Interviewer: The target is a DUF2171 domain-containing protein from Streptomyces, possibly just one domain of it, with this sequence: MTHGEPTGPAAFAPERGSFAVDGRDGRVGRVMGHVGPSVQLRPPGGGTEWDCPLELLKVAQPADVLRARLSEVNWEGQLPR

The starting design is a 74-residue minibinder: SKRRKLKILVFEIIKILYPNLSEEKLKIFKKEMEKMSEEDIKEFAKYLIEEMRKKGKIKAAKIKEKMLKEIISQ

Predicted starting complex, target first:
């Protein structure tokens, strides 16, 4: 099995709730949805969502995913109850 | 094995940093870690030790860093 190859007929098309990497700058974000030809990403440490063209998205490696999940836990722990 | 010792170390640090992490989230972390090479786990342990320092857990970070170095040297 190759990394980044989806089980469906399309190329890499990350599902909502998964993590992906913006190939332009290496930012890791959680996929919030598709916005036209782009995917909206949420930064795991907080901040403004951003759009990344689908063709520039890269598969998040397991280490990227773990770091991002921990960043989300850290961010959530800082929020008021 | 070195990989196994590294995984144990990582989960020890995770429990220190996130003592209230749910068992469900721990299971997800374990699944993702099984996909990682020994080198990736080593680098992740270094990342977590730095997170300990950022949260002011300096003594614990020194202990875990020593353990990491001992594992690597084997």
């Amino acid at each position: 099995m190759t990394h980044g190859e989806p089980t469906g007929p399309a190329a890499f098309a990350p599902e909502r709730g998964s993590f992906a990497v913006d190939g332009r700058d290496g930012r890791v974000g959680r996929v919030m949805g598709h916005v036209g030809p782009s995917v909206q990403l949420r930064p795991p440490g907080g901040g403004t969502e951003w759009d990344c063209p689908l063709e520039l998205l890269k598969v998040a490696q397991p280490a990227d995913v773990l770091r991002a999940r921990l960043s989300e836990v850290n961010w959530e722990g800082q929020l008021p109850r | 094995s070195k990989r196994r010792k590294l995984k144990i170390l990582v989960f020890e640090i995770i429990k220190i940093l996130y003592p209230n992490l749910s068992e469900e989230k721990l299971k997800i972390f374990k699944k993702e870690m099984e996909k990682m090479s020994e080198e990736d786990i080593k680098e992740f342990a270094k990342y977590l030790i730095e997170e300990m320092r950022k949260k002011g857990k300096i003594k614990a970070a020194k202990i875990k860093e020593k353990m990491l170095k001992e594992i690597i040297s084997q």

How does it sit on the target?

Designer: It lies along a target helix. Binder residues F29 and F44 cover the target's L66 and L70. Toward one end, the binder's E32, K35 and M36 meet the target's P62, A63, V65 and L66. Toward the other, binder Y18, E51 and K55 hydrogen-bond to target N74. All the structures here are models, and every binding outcome is predicted from them rather than measured.

Interviewer: With that design as the reference, what does the binder mutant E32M/M36S do?

Designer: It comes out behind in the prediction. In the reference, E32 touches target V65 and L66, while the loop residue M36 covers target P62, A63 and L66. The mutant cannot be placed reliably. Serine may be too small and polar to replace methionine, but the two swaps aren't separated.

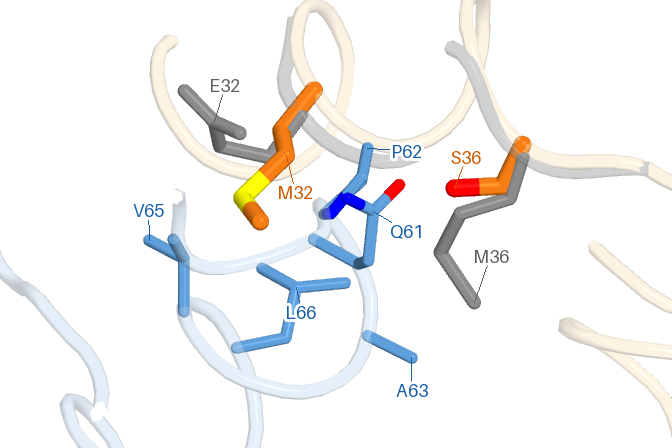
E32M/M36S is laid onto the reference pose by target Q61, P62, A63, V65 and L66, with old side chains gray, new ones orange and target residues blue. The close-ups each come from a single predicted structure, whose polar contacts are dashed; the text goes by what most predictions agree on, which may be fewer bonds.

Interviewer: What about F44A/A60E?

Designer: That pair is computed to be unfavorable, with no dependable binding position. F44, in helix 3, rests against target L66, R67 and L70, whereas A60, in helix 4, has no regular partner. I suspect the loss of nonpolar bulk at 44.

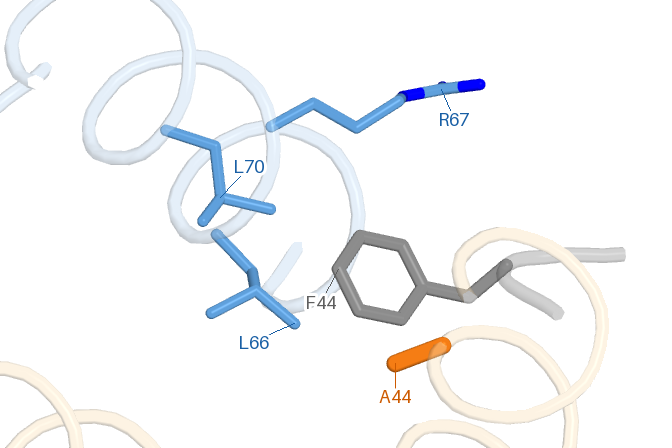
F44A is shown with target L66, R67 and L70.

Interviewer: And E32D/E51R?

Designer: The prediction is about level, so the reference stays. The shorter D32 gives up target V65, keeps L66 and forms a salt bridge with R69. R51 only grazes target N74, which loses its hydrogen bonds from both binder positions 51 and 55. Gains and losses may cancel.

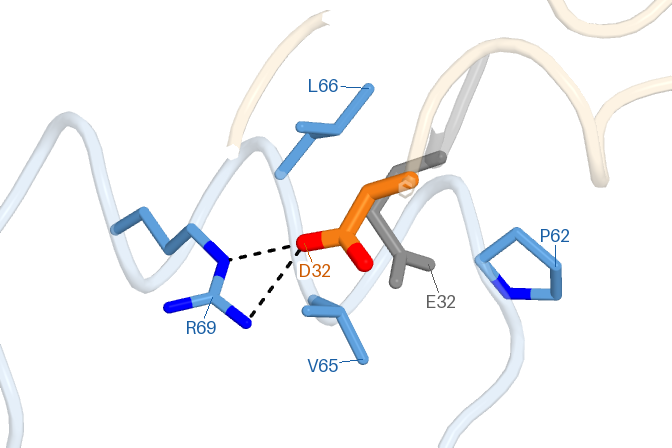
E32D appears beside target P62, V65, L66 and R69.

Interviewer: How does I28E/E32L fare?

Designer: The modelled interface improves, and this becomes the reference. Both swaps are in helix 2. Where I28 simply leaned on target R69, glutamate forms a salt bridge. L32 keeps the contacts with target V65 and L66, nonpolar neighbors that should suit leucine better than an acid. Either swap could explain the gain, which comes despite binder Y18 losing its hydrogen bond to target N74.

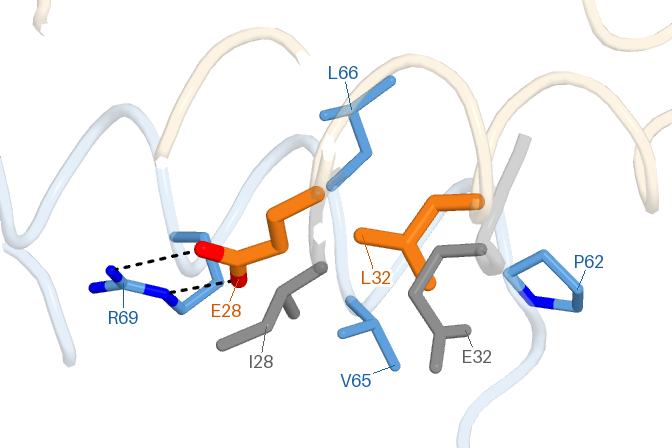
I28E/E32L is drawn with target P62, V65, L66 and R69.

Interviewer: What happens with F44M?

Designer: It outperforms the reference in silico and is carried forward. Methionine keeps target L66 and R67 but trades L70 for A63, while binder I14 now reaches target L70. A flexible chain may fit here better than a rigid ring, while supplying bulk that alanine lacks.

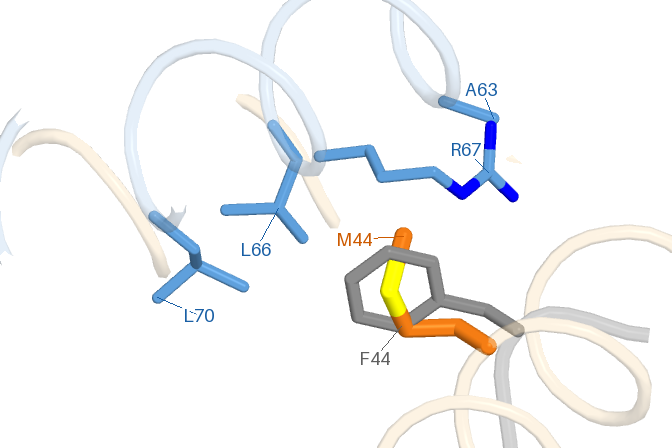
F44M is shown among target A63, L66, R67 and L70.

Interviewer: And R53K?

Designer: The computed result hardly moves, and the swap isn't kept. Neither side chain at this helix 3 position engages the target consistently, and the positive charge is preserved.

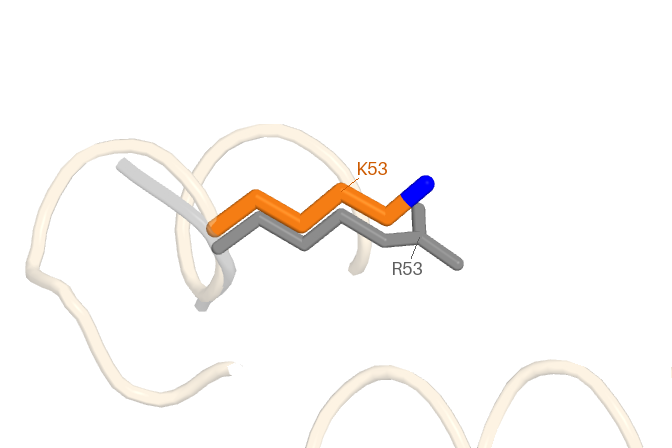
R53K is shown with no target residue close enough to draw.

Interviewer: What does M36L do?

Designer: It is expected to give a weaker binder. Leucine touches target P62 and A63, just as methionine now does, so the contacts don't explain the loss. Perhaps its branched shape sits less comfortably in this loop.

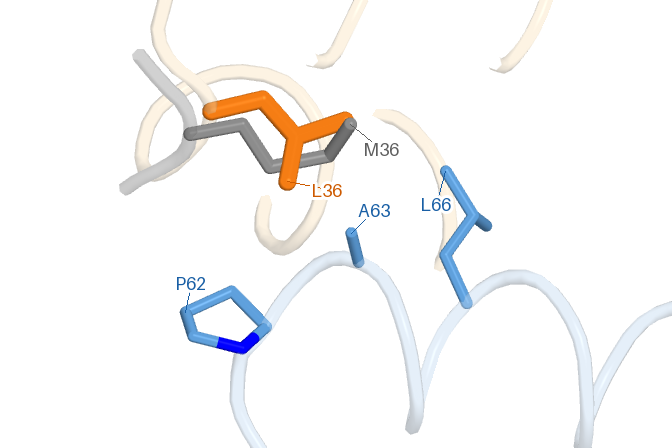
M36L appears with target P62, A63 and L66.

Interviewer: How about D40M?

Designer: The modelled interface deteriorates. D40, in helix 3, sits against target A63, and methionine only skims it. A longer, greasier side chain doesn't necessarily make closer contact, even with a nonpolar partner.

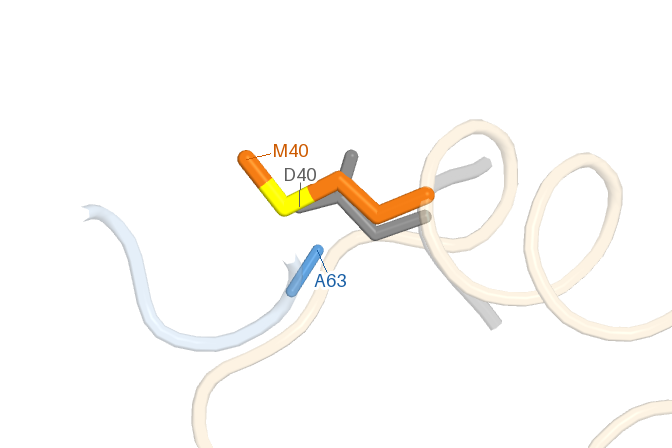
D40M is drawn next to target A63.

Interviewer: What is the prediction for E28R/F29K?

Designer: It falls far behind, and the model finds no convincing arrangement. E28 had the salt bridge to target R69, and F29 lay across target L66, R69 and L70. Arginine would face a like charge, and lysine would bring a charge onto two leucines. Both are plausible causes.

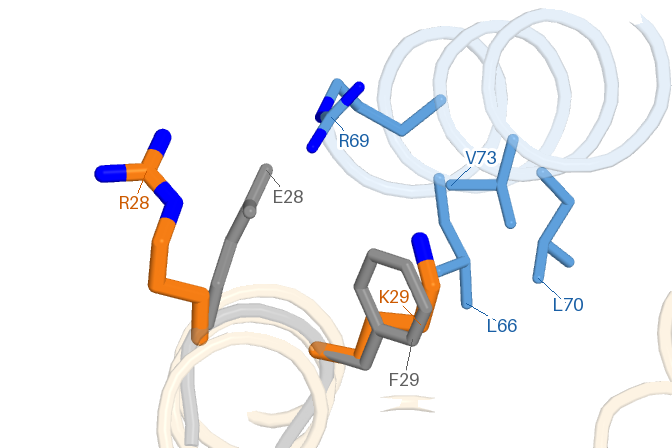
E28R/F29K is laid onto the reference pose by target L66, R69, L70 and V73.

Interviewer: And K25Y/E28D?

Designer: It roughly ties in silico and isn't adopted. Aspartate preserves the salt bridge to target R69, suggesting that either acid can serve. Y25 keeps lysine's contact with target V73 but loses its salt bridge to E76. Elsewhere, binder L32 gains target P62, while binder I14 lets go of target L70.

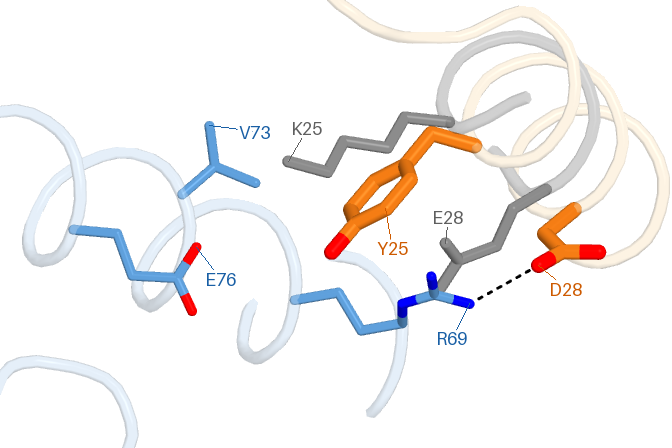
K25Y/E28D is shown with target R69, V73 and E76.

Interviewer: Where does M33L/L48V land?

Designer: Ahead in the prediction, so it becomes the reference. In helix 2, M33 only brushed target L66, and leucine settles against it. Position 48, in helix 3, stays at the fringe of target L70, and binder L32 picks up target P62. Closer packing along helix 2 may be the reason, though neither swap is isolated.

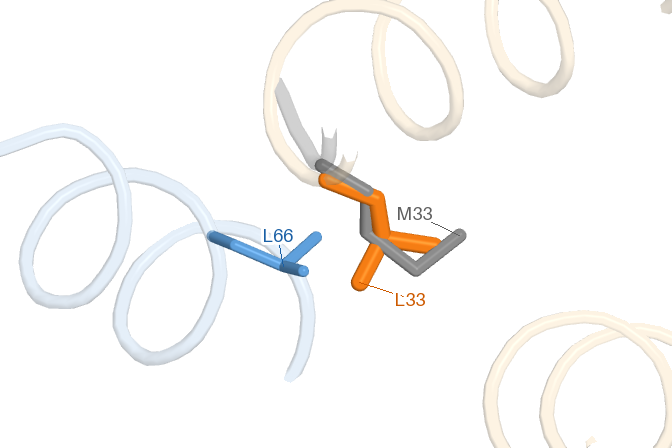
M33L appears beside target L66.

Interviewer: What about L21Y?

Designer: It underperforms badly in silico. Both side chains at this loop position contact target V73, so the contacts offer no explanation. The larger ring may be hard to accommodate.

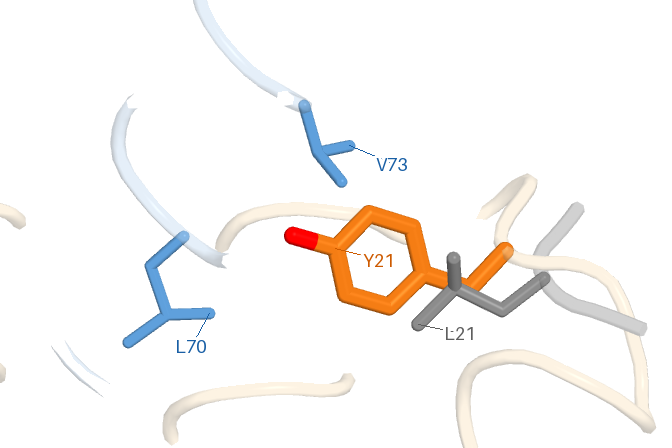
L21Y is drawn with target L70 and V73.

Interviewer: How does I14A/Y47F do?

Designer: It is expected to be a much weaker binder. Shortening I14, in helix 1, removes its contact with target L70. F47, in helix 3, still lies against target R67 but lacks tyrosine's hydroxyl. Uncovering that target leucine could be costly, though the hydroxyl may matter too.

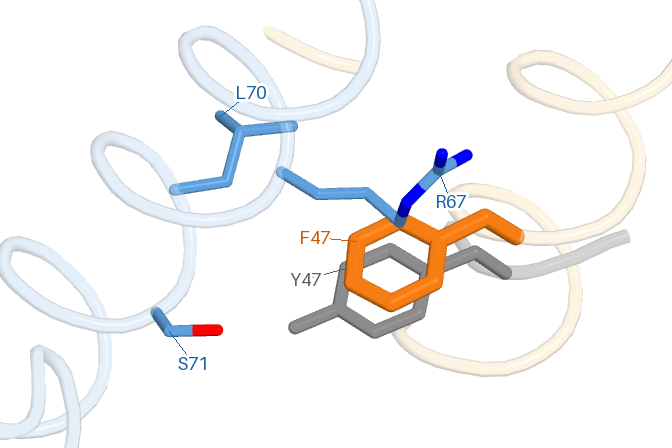
Y47F is shown with target R67, L70 and S71.

Interviewer: And Y18F/L21V?

Designer: The modelled interface is about as good as before, and the reference stands. In the loop, phenylalanine keeps tyrosine's contacts with target L70, V73 and N74, while V21 no longer reaches target V73. Binder K25, which in this reference sits near the like charge of target R69, also ceases to do so. That relief might offset the lost contact.

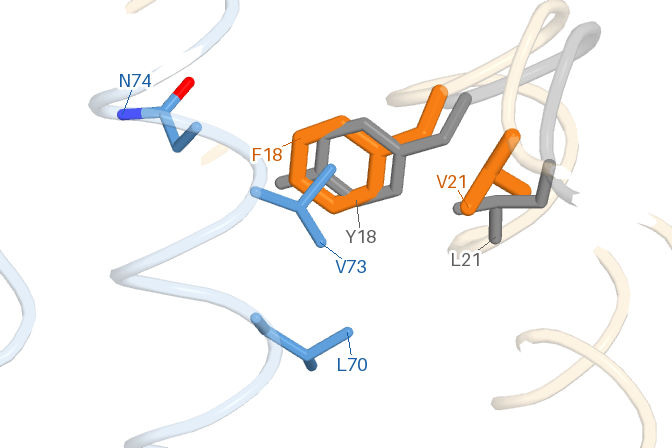
Y18F/L21V appears with target L70, V73 and N74.

Interviewer: What comes of Y18N/L33Y?

Designer: It is computed to be roughly neutral, and isn't kept. N18 loses target L70 and only grazes V73 and N74, while Y33 gives up target L66. Binder K25 again escapes target R69. The contacts don't readily explain so little cost, which cautions against calling either the ring at 18 or the leucine at 33 essential.

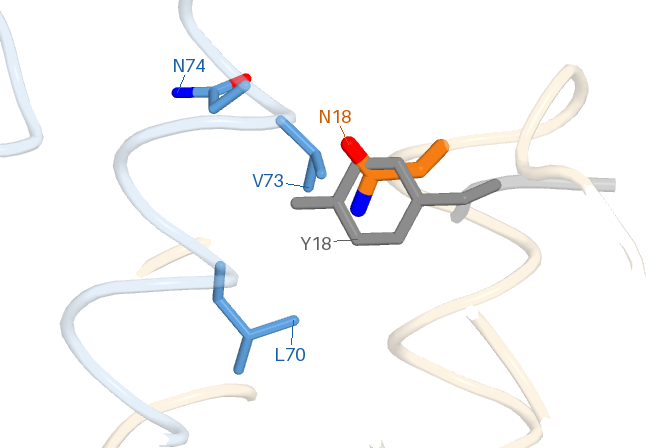
Y18N is drawn beside target L70, V73 and N74.

Interviewer: How about L32K/E51Q?

Designer: That is computed to be strongly unfavorable, leaving no trustworthy placement. L32 covered target P62, V65 and L66, whereas E51 no longer has a consistent partner in the reference. Putting a charge on that nonpolar patch is the likelier cause.

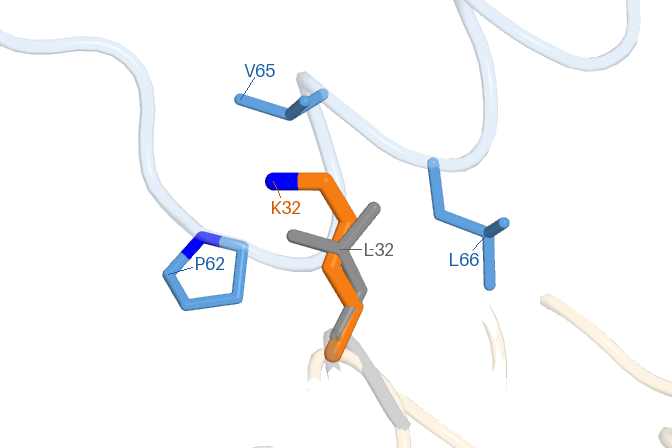
L32K is laid onto the reference pose by target P62, V65 and L66.

Interviewer: What does I14V/E51Y do?

Designer: The modelled interface deteriorates sharply. Tyrosine gains a contact with target N74, but valine loses target L70. Both mutants that shorten I14 fare poorly, suggesting that its size matters. Each carries another swap, though, and K25Y/E28D loses the same contact at little cost, so I14 might also support the binder's own fold.

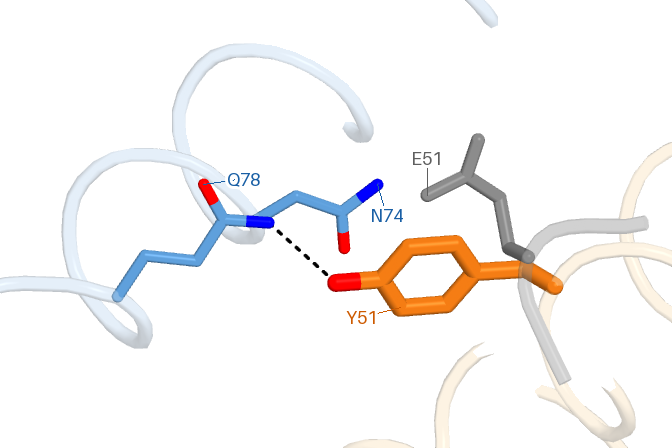
E51Y is shown with target N74 and Q78.

Interviewer: And Y18F/K25T?

Designer: This mutant is expected to be a stronger binder, and becomes the reference. F18 retains target L70, V73 and N74, shedding a hydroxyl that had already lost its hydrogen bond to the target. In helix 2, threonine lightly touches target R69 where lysine brought a like charge. Less repulsion may help, but two level mutants also relieved it, one of them containing Y18F, so the credit belongs to the pair.

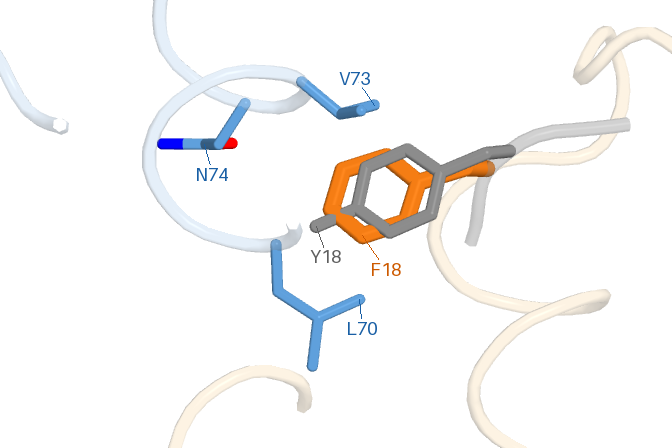
Y18F appears beside target L70, V73 and N74.

Interviewer: What about F11M/K30Q?

Designer: The prediction is essentially unchanged, so the reference stays. Position 11 in helix 1 and position 30 in helix 2 make no lasting contact with the target, before or after.

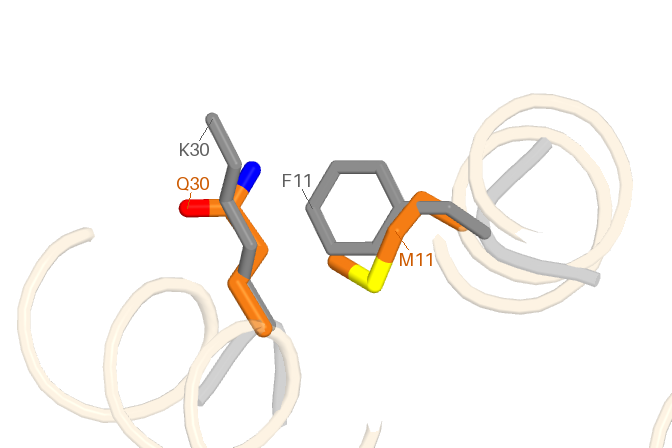
F11M/K30Q is shown with no target residue near enough to draw.

Interviewer: Which design is best overall?

Designer: The one carrying Y18F/K25T/I28E/E32L/M33L/F44M/L48V. It comes out far ahead of the start in the prediction, with a confidently modelled interface. Its sequence is: SKRRKLKILVFEIIKILFPNLSEETLKEFKKLLEKMSEEDIKEMAKYVIEEMRKKGKIKAAKIKEKMLKEIISQ

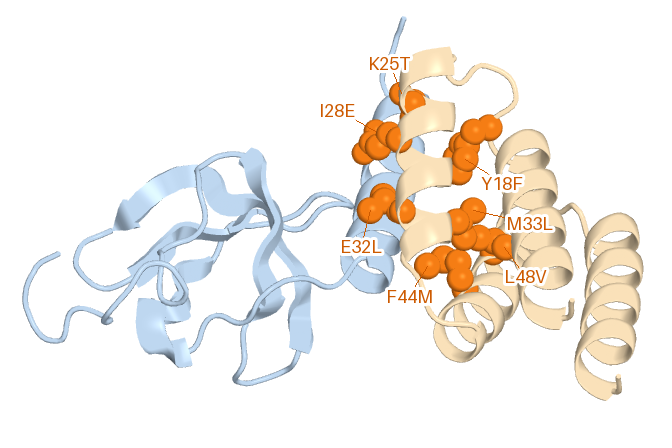
The whole final complex shows the target in pale blue and the binder in pale orange, with side chains that differ from the start as orange spheres.

Interviewer: So what does this target want from a binder?

Designer: The predictions favor well-fitted nonpolar cover along the target's P62, A63, V65, L66, L70 and V73. Binder F29, L32, L33 and M44 surround target L66, with flexible methionine preferred to phenylalanine at 44. Binder M36 and the short D40 meet target A63. Farther along, binder I14, F18 and Y47 cover target L70, and binder L21 meets target V73. Around that strip, the models favor an acid at binder position 28 facing target R69, and the best design has a small neutral residue at 25 and a hydrogen bond from binder K55 to target N74.

They argue against positive charges at binder positions 28, 29 and 32, and against shrinking 14, 36 or 44 too far, although that evidence comes from paired swaps. Single swaps warn against tyrosine at 21, leucine at 36 and methionine at 40. In these predictions, a nonpolar side chain helps only where its shape also fits.